Engineer: The target is a DUF2147 domain-containing protein from Maritimibacter.

Target sequence: MPRPLPLHAILAVATTLCATAATADPYVIKGSCKLVVDGTTYLDMRDGTCPIWMENDGTGRFWINTDRDVYLGNYFAEVSPAGDGTAQAHWNGTPGATHAQGYLGDDLTMGAGGCWTGKRVTVCAAR

Starting nanobody, numbered sequentially along the chain: QVQLQESGGGLVQPGGSLRLSCAASGTDLSKYSNGWYRQAPGKERELVASISSRGRTYYAESVEGRFTISRDNVKNTLYLQMNSLKPEDTAMYYCRDWHTKSWGQGTQVTVSS

Analyst: All structures and binding effects here are computed predictions, not measurements.

Engineer: What does the first variant do, with R54Y in the binder's CDR2 and K101L in CDR3?

Analyst: It is predicted to destabilize the complex. In the parent, R54 forms a salt bridge with target E55 and hydrogen bonds to the target backbone, while K101 lies against target A82 and D106 and hydrogen bonds to T86. The variant has no reliable pose. Removing two positive charges beside acidic residues may explain that.

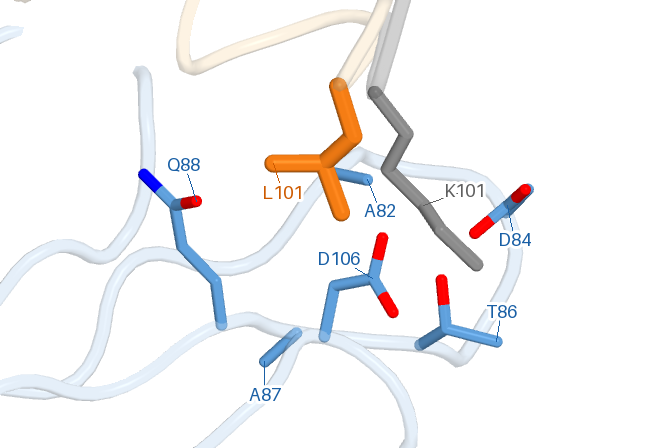
K101L is shown near target A82, T86 and D106, with the old side chain gray, the new one orange and target residues blue. Dashes in these pictures mark polar contacts in a single prediction; the text counts only contacts that most of the models share.

Engineer: What about K31R in CDR1 with R96Y in CDR3?

Analyst: This pair is also predicted to destabilize the complex, and it leaves the pose uncertain. Binder K31 has no stable contact, whereas R96 hydrogen bonds to target Q88 and Y103 and forms a salt bridge with D106. Tyrosine cannot supply that charge, so I suspect R96Y, though it is not isolated.

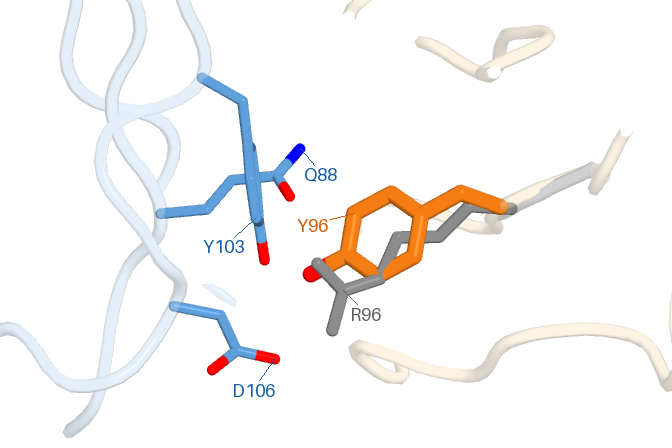
R96Y is overlaid on the parent's pose beside target Q88, Y103 and D106.

Engineer: And R96I, together with Y59L in CDR2?

Analyst: The prediction is a less stable complex, with no dependable binding mode. Isoleucine can reproduce none of R96's side-chain hydrogen bonds or its salt bridge. Binder Y59 bonds to target H99 through its backbone, which leucine retains, so position 96 seems the likelier cause.

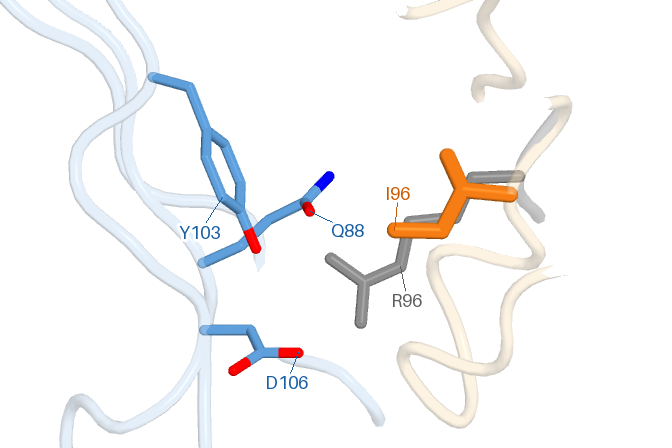
R96I is overlaid on the parent's pose near target Q88, Y103 and D106.

Engineer: How does S33L in CDR1 fare with Y59E?

Analyst: Together they are predicted to destabilize the complex. Binder S33 hydrogen bonds to target R61, and leucine replaces its hydroxyl with nonpolar bulk. Glutamate adds a charge at 59, where the parent uses its backbone. Without a trustworthy pose, I cannot separate the effects.

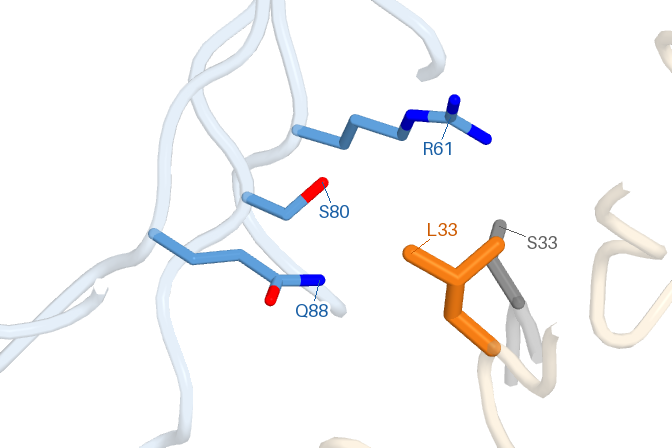
S33L is shown with target R61, S80 and Q88.

Engineer: Suppose both arginines become phenylalanine, R54F and R96F?

Analyst: That is predicted to destabilize the complex, and no clear pose emerges. The parent's salt bridges to target E55 and D106 both become impossible. A nonpolar ring is presumably a poor partner for either carboxylate.

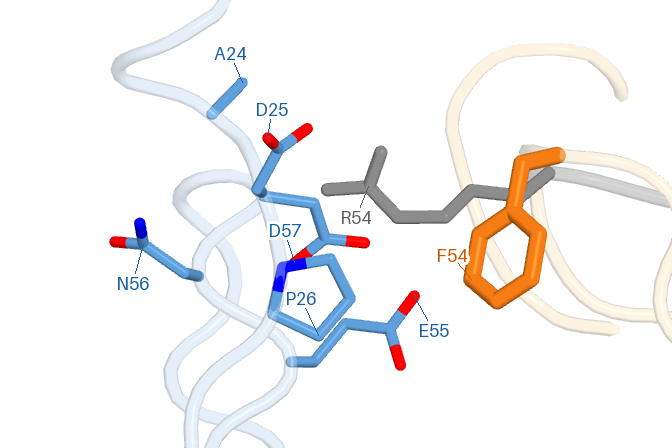
R54F is overlaid on the parent's pose near target A24, E55 and D57.

Engineer: What happens with Y32R in CDR1 and H99Y in CDR3?

Analyst: They are predicted to stabilize the complex greatly, and this variant becomes the parent. Binder H99 rested on target A82 and hydrogen bonded to its backbone. Tyrosine covers both A82 and G83, with a backbone-to-backbone hydrogen bond to G83. Elsewhere, binder Y37 gains a hydrogen bond to target Q88 and binder K101 a salt bridge with target D84, while binder Y59 and W103 lose contacts. Position 32 has no lasting contact either way, which points toward H99Y without proving it.

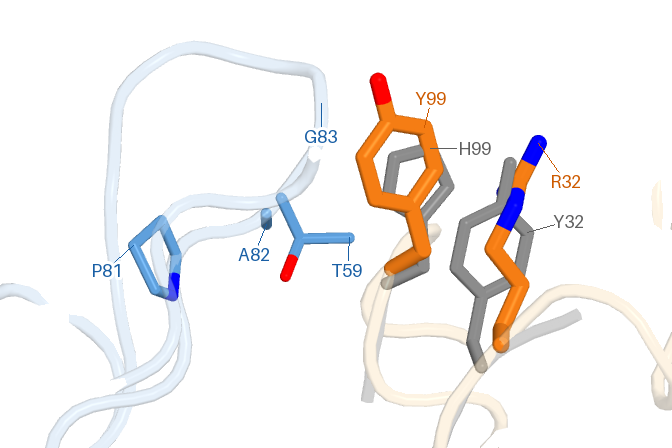
H99Y and Y32R are shown with target T59, P81, A82 and G83.

Engineer: What do W98F and Y99W, neighbors in CDR3, do to that parent?

Analyst: The complex is predicted to be stabilized further, so both are carried forward. At binder position 98, tryptophan touched target S80, Q88 and H90, while phenylalanine touches only Q88. At 99, tryptophan keeps the tyrosine's contacts and extends to target T59 and P81. Binder Y59 also regains its backbone bond to target H99. Broader coverage of the target loop plausibly outweighs what position 98 gives up.

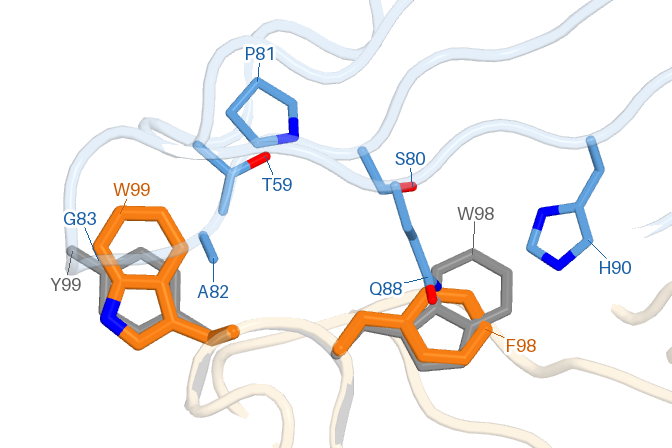
Y99W and W98F are shown with target T59, P81, A82, G83 and Q88.

Engineer: How about Y58W in CDR2 with K101A?

Analyst: These are predicted to destabilize the complex severely, with no credible pose. In the parent, binder Y58 sits against target H99 and A100 and hydrogen bonds to the A100 backbone. Tryptophan is larger and lacks the hydroxyl. Alanine removes the amine that binder K101 offers to target D84, T86 and the D106 backbone. Either change could be responsible.

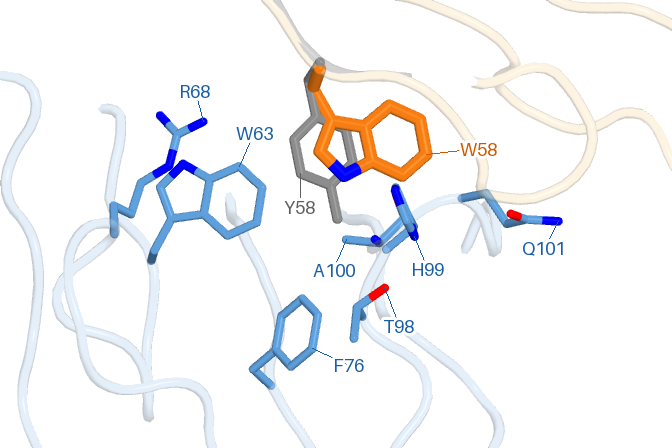
Y58W is overlaid on the parent's pose among target W63, R68, H99 and A100.

Engineer: And F98D with W99L?

Analyst: Strong destabilization is predicted, and the binder cannot be placed with confidence. Aspartate puts a charge where F98 rested on target Q88, and leucine offers much less surface than W99 spread over target T59 and P81 to G83. Losing both rings probably removes important packing.

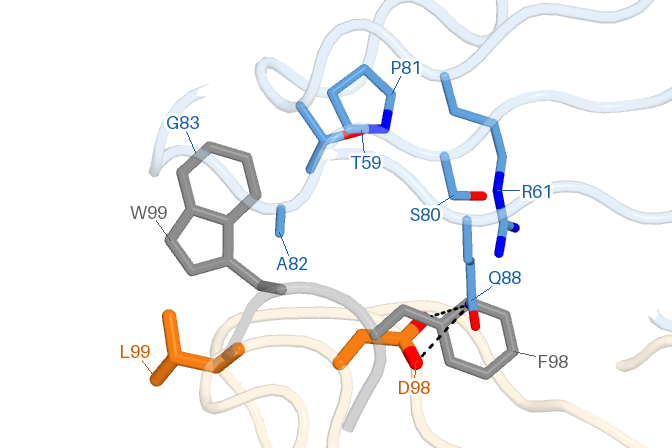
W99L and F98D are shown with target T59, P81, A82, G83 and Q88.

Engineer: What if R54K is paired with R96Y?

Analyst: The variant is predicted to destabilize the complex sharply, leaving its pose unresolved. Binder R54 here bonds to the backbone of target A24, E55 and N56, touches P26 and pairs with the E55 carboxylate. Lysine keeps the charge but has fewer hydrogen-bond donors. Since R96Y also removes the salt bridge to target D106, this says little about lysine alone.

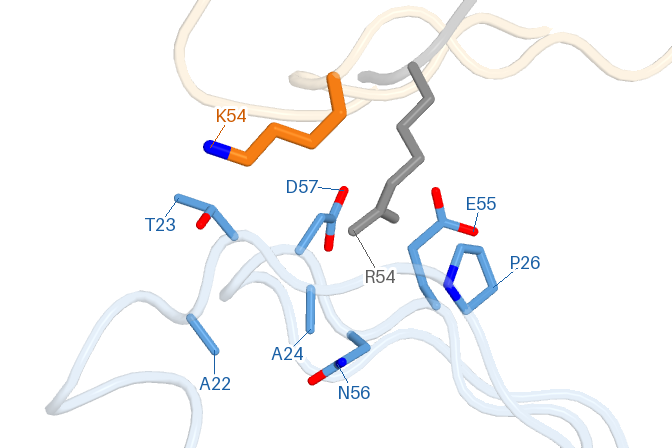
R54K is shown with target A24, P26, E55 and N56.

Engineer: What about R54I and R56Q, both in CDR2?

Analyst: They are predicted to destabilize the complex substantially. Isoleucine keeps the contact with target P26 but loses R54's hydrogen bonds and salt bridge. Binder R56 lay against target R68 and bonded to its backbone, while glutamine rests on target W53 instead. Relieving the like-charge pairing apparently does not make up for the lost polar contacts.

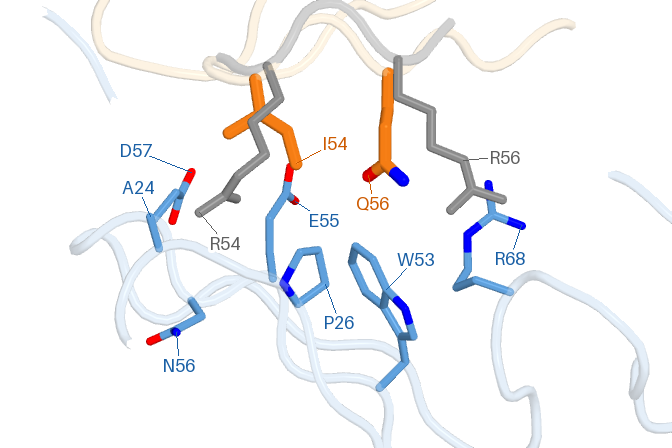
R54I and R56Q are shown with target P26, W53, E55 and R68.

Engineer: What comes of two glycines in CDR2, S53G and Y59G?

Analyst: This variant is predicted to stabilize the complex and becomes the parent. Binder position 53 only grazes target D57 before and after, and position 59 trades its backbone bond to target H99 for a faint touch. Other binder residues gain: S33 packs against target R61, E46 against target Q101, and the L47 backbone bonds to target H99. Meanwhile binder R54 loses its bond to the target E55 backbone, and binder A60 and E64 lose contacts. Glycine may let the binder settle differently, but the contacts do not clearly explain the gain.

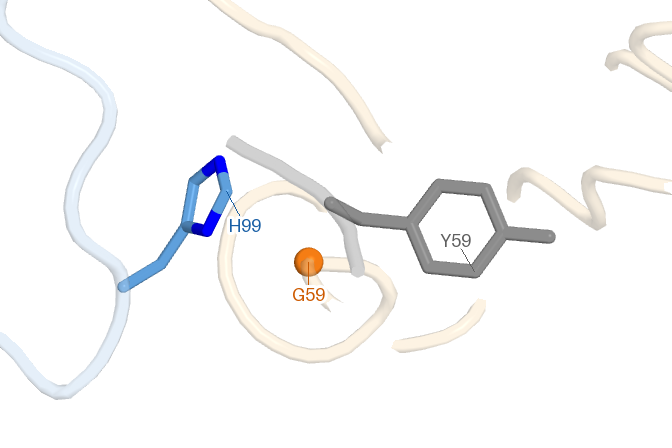
Y59G is shown beside target H99.

Engineer: And restoring tyrosine with R32Y, alongside R96Y?

Analyst: A large destabilization is predicted, with no convincing pose. Binder R32 only brushes target T59, while R96 still engages target Q88, Y103 and D106. Every variant replacing R96 fares worse, which suggests it matters, although each carries a second mutation.

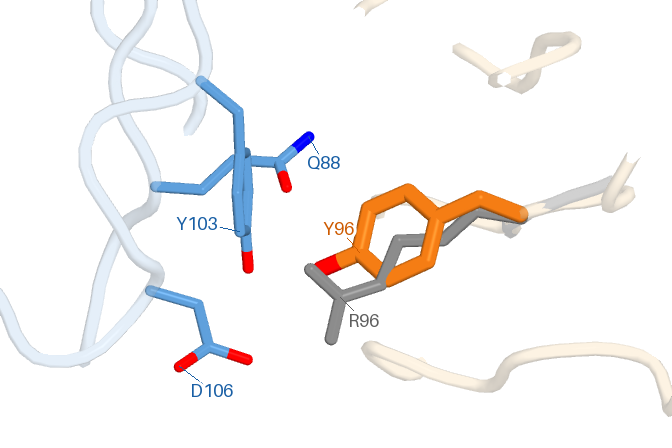
R96Y is overlaid on the parent's pose with target Q88, Y103 and D106.

Engineer: What do S52G and R56K do in CDR2?

Analyst: Predicted stability is essentially unchanged, so the parent stays. Binder S52 hydrogen bonds to and packs against target E55, whereas glycine only skims that area. Position 56 moves from target P26 to W53, and binder G53 gains a backbone bond to target D57. These exchanges may roughly cancel.

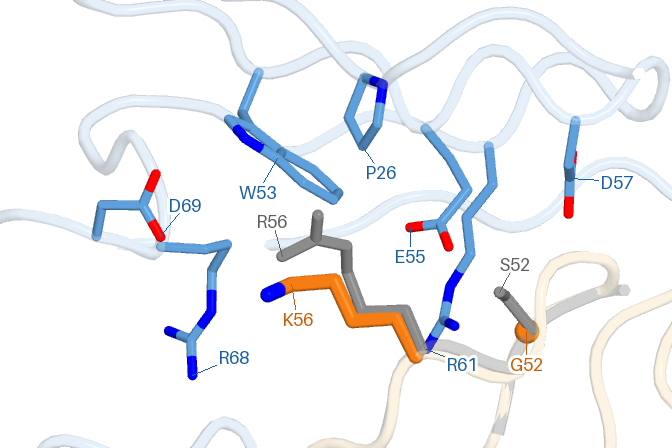
R56K and S52G are shown with target P26, W53, E55 and D57.

Engineer: How does R56Q do when paired with R54H?

Analyst: The pair is predicted to leave stability about the same and is not kept. In this parent, binder R54 makes only glancing contact with target T23 and A24. Histidine lies against target T23, P26, E55 and D57 and bonds to the E55 backbone. Glutamine at 56 gives up target P26, and binder E61 loses its packing on target T98 and H99. With R54's salt bridge already gone, replacing it may cost less than before.

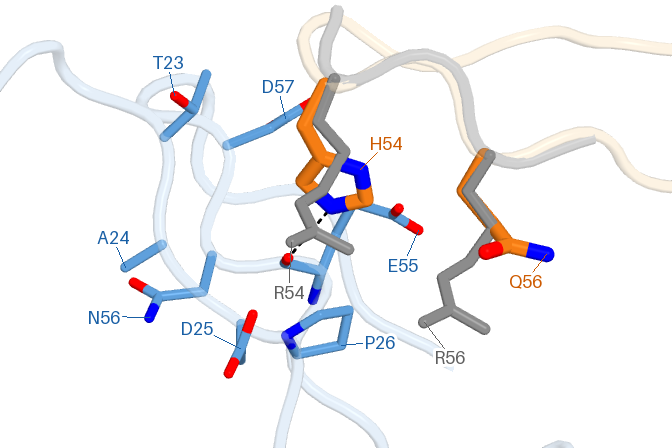
R54H and R56Q are shown with target T23, P26, E55 and D57.

Engineer: And F98W with W99N?

Analyst: This is predicted to destabilize the complex heavily. Binder W98 now covers target P81, A82 and G83 and bonds to the P81 backbone, giving up the Q88 contact. Asparagine at 99 scarcely reaches A82, and the backbone bond to G83 is lost. Binder R96 and K101 stop packing on target D106, and binder Y58 on target R68. Tryptophan at 98 apparently cannot stand in for the ring at 99.

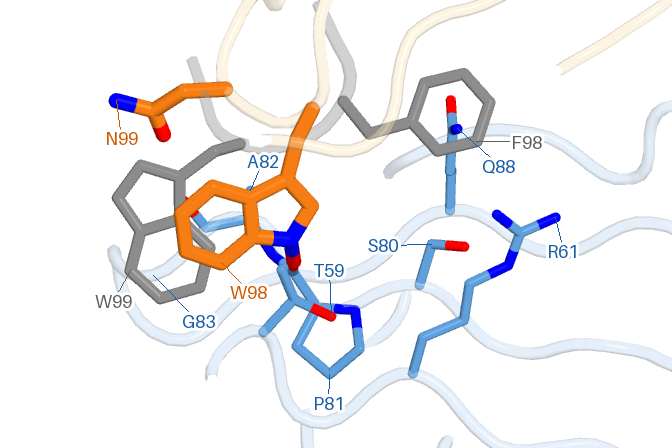
F98W and W99N are shown with target P81, A82, G83 and Q88.

Engineer: Which design is best overall?

Analyst: The one carrying Y32R, S53G, Y59G, W98F and H99W relative to the start. It is predicted to form a far more stable complex, with a confidently modelled interface.

Final sequence: QVQLQESGGGLVQPGGSLRLSCAASGTDLSKRSNGWYRQAPGKERELVASISGRGRTYGAESVEGRFTISRDNVKNTLYLQMNSLKPEDTAMYYCRDFWTKSWGQGTQVTVSS

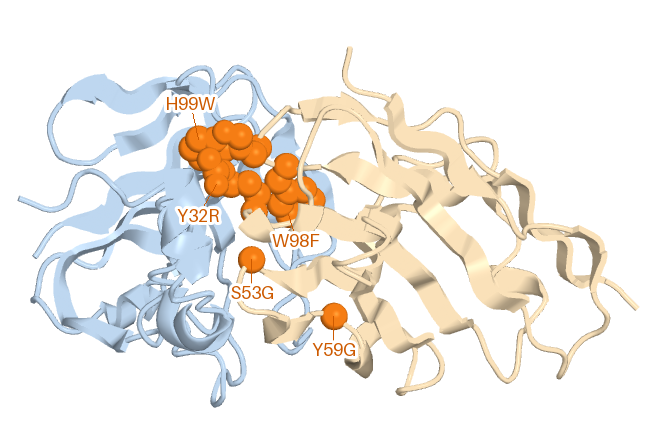
The whole final complex is shown with the target pale blue, the binder pale orange and side chains that differ from the start as orange spheres.

Engineer: So what does this target want from a binder?

Analyst: The predictions favor a CDR3 that combines aromatic packing with positive charge. A large ring at 99, best as tryptophan alongside F98, covers target T59 and P81 to G83. Binder R96 engages target Q88, Y103 and D106, and binder K101 engages target D84, T86 and D106.

Around that, the favored design keeps hydroxyls at binder S33 and S50 for target R61, and at binder S52 and Y58 for target E55. In the framework, Y37 meets target Q88 and H90, L47 lies on target H90, H99 and Q101, and E44 pairs with target R120. Glycines at binder 53 and 59 are favored together, and in that setting positions 52, 54 and 56 tolerate some change.

The predictions argue against removing the charge at binder 96 or 101, shrinking the ring at 99, or making 54 nonpolar while it holds a salt bridge. All of these inferences come from paired mutations, so no single residue's contribution is established.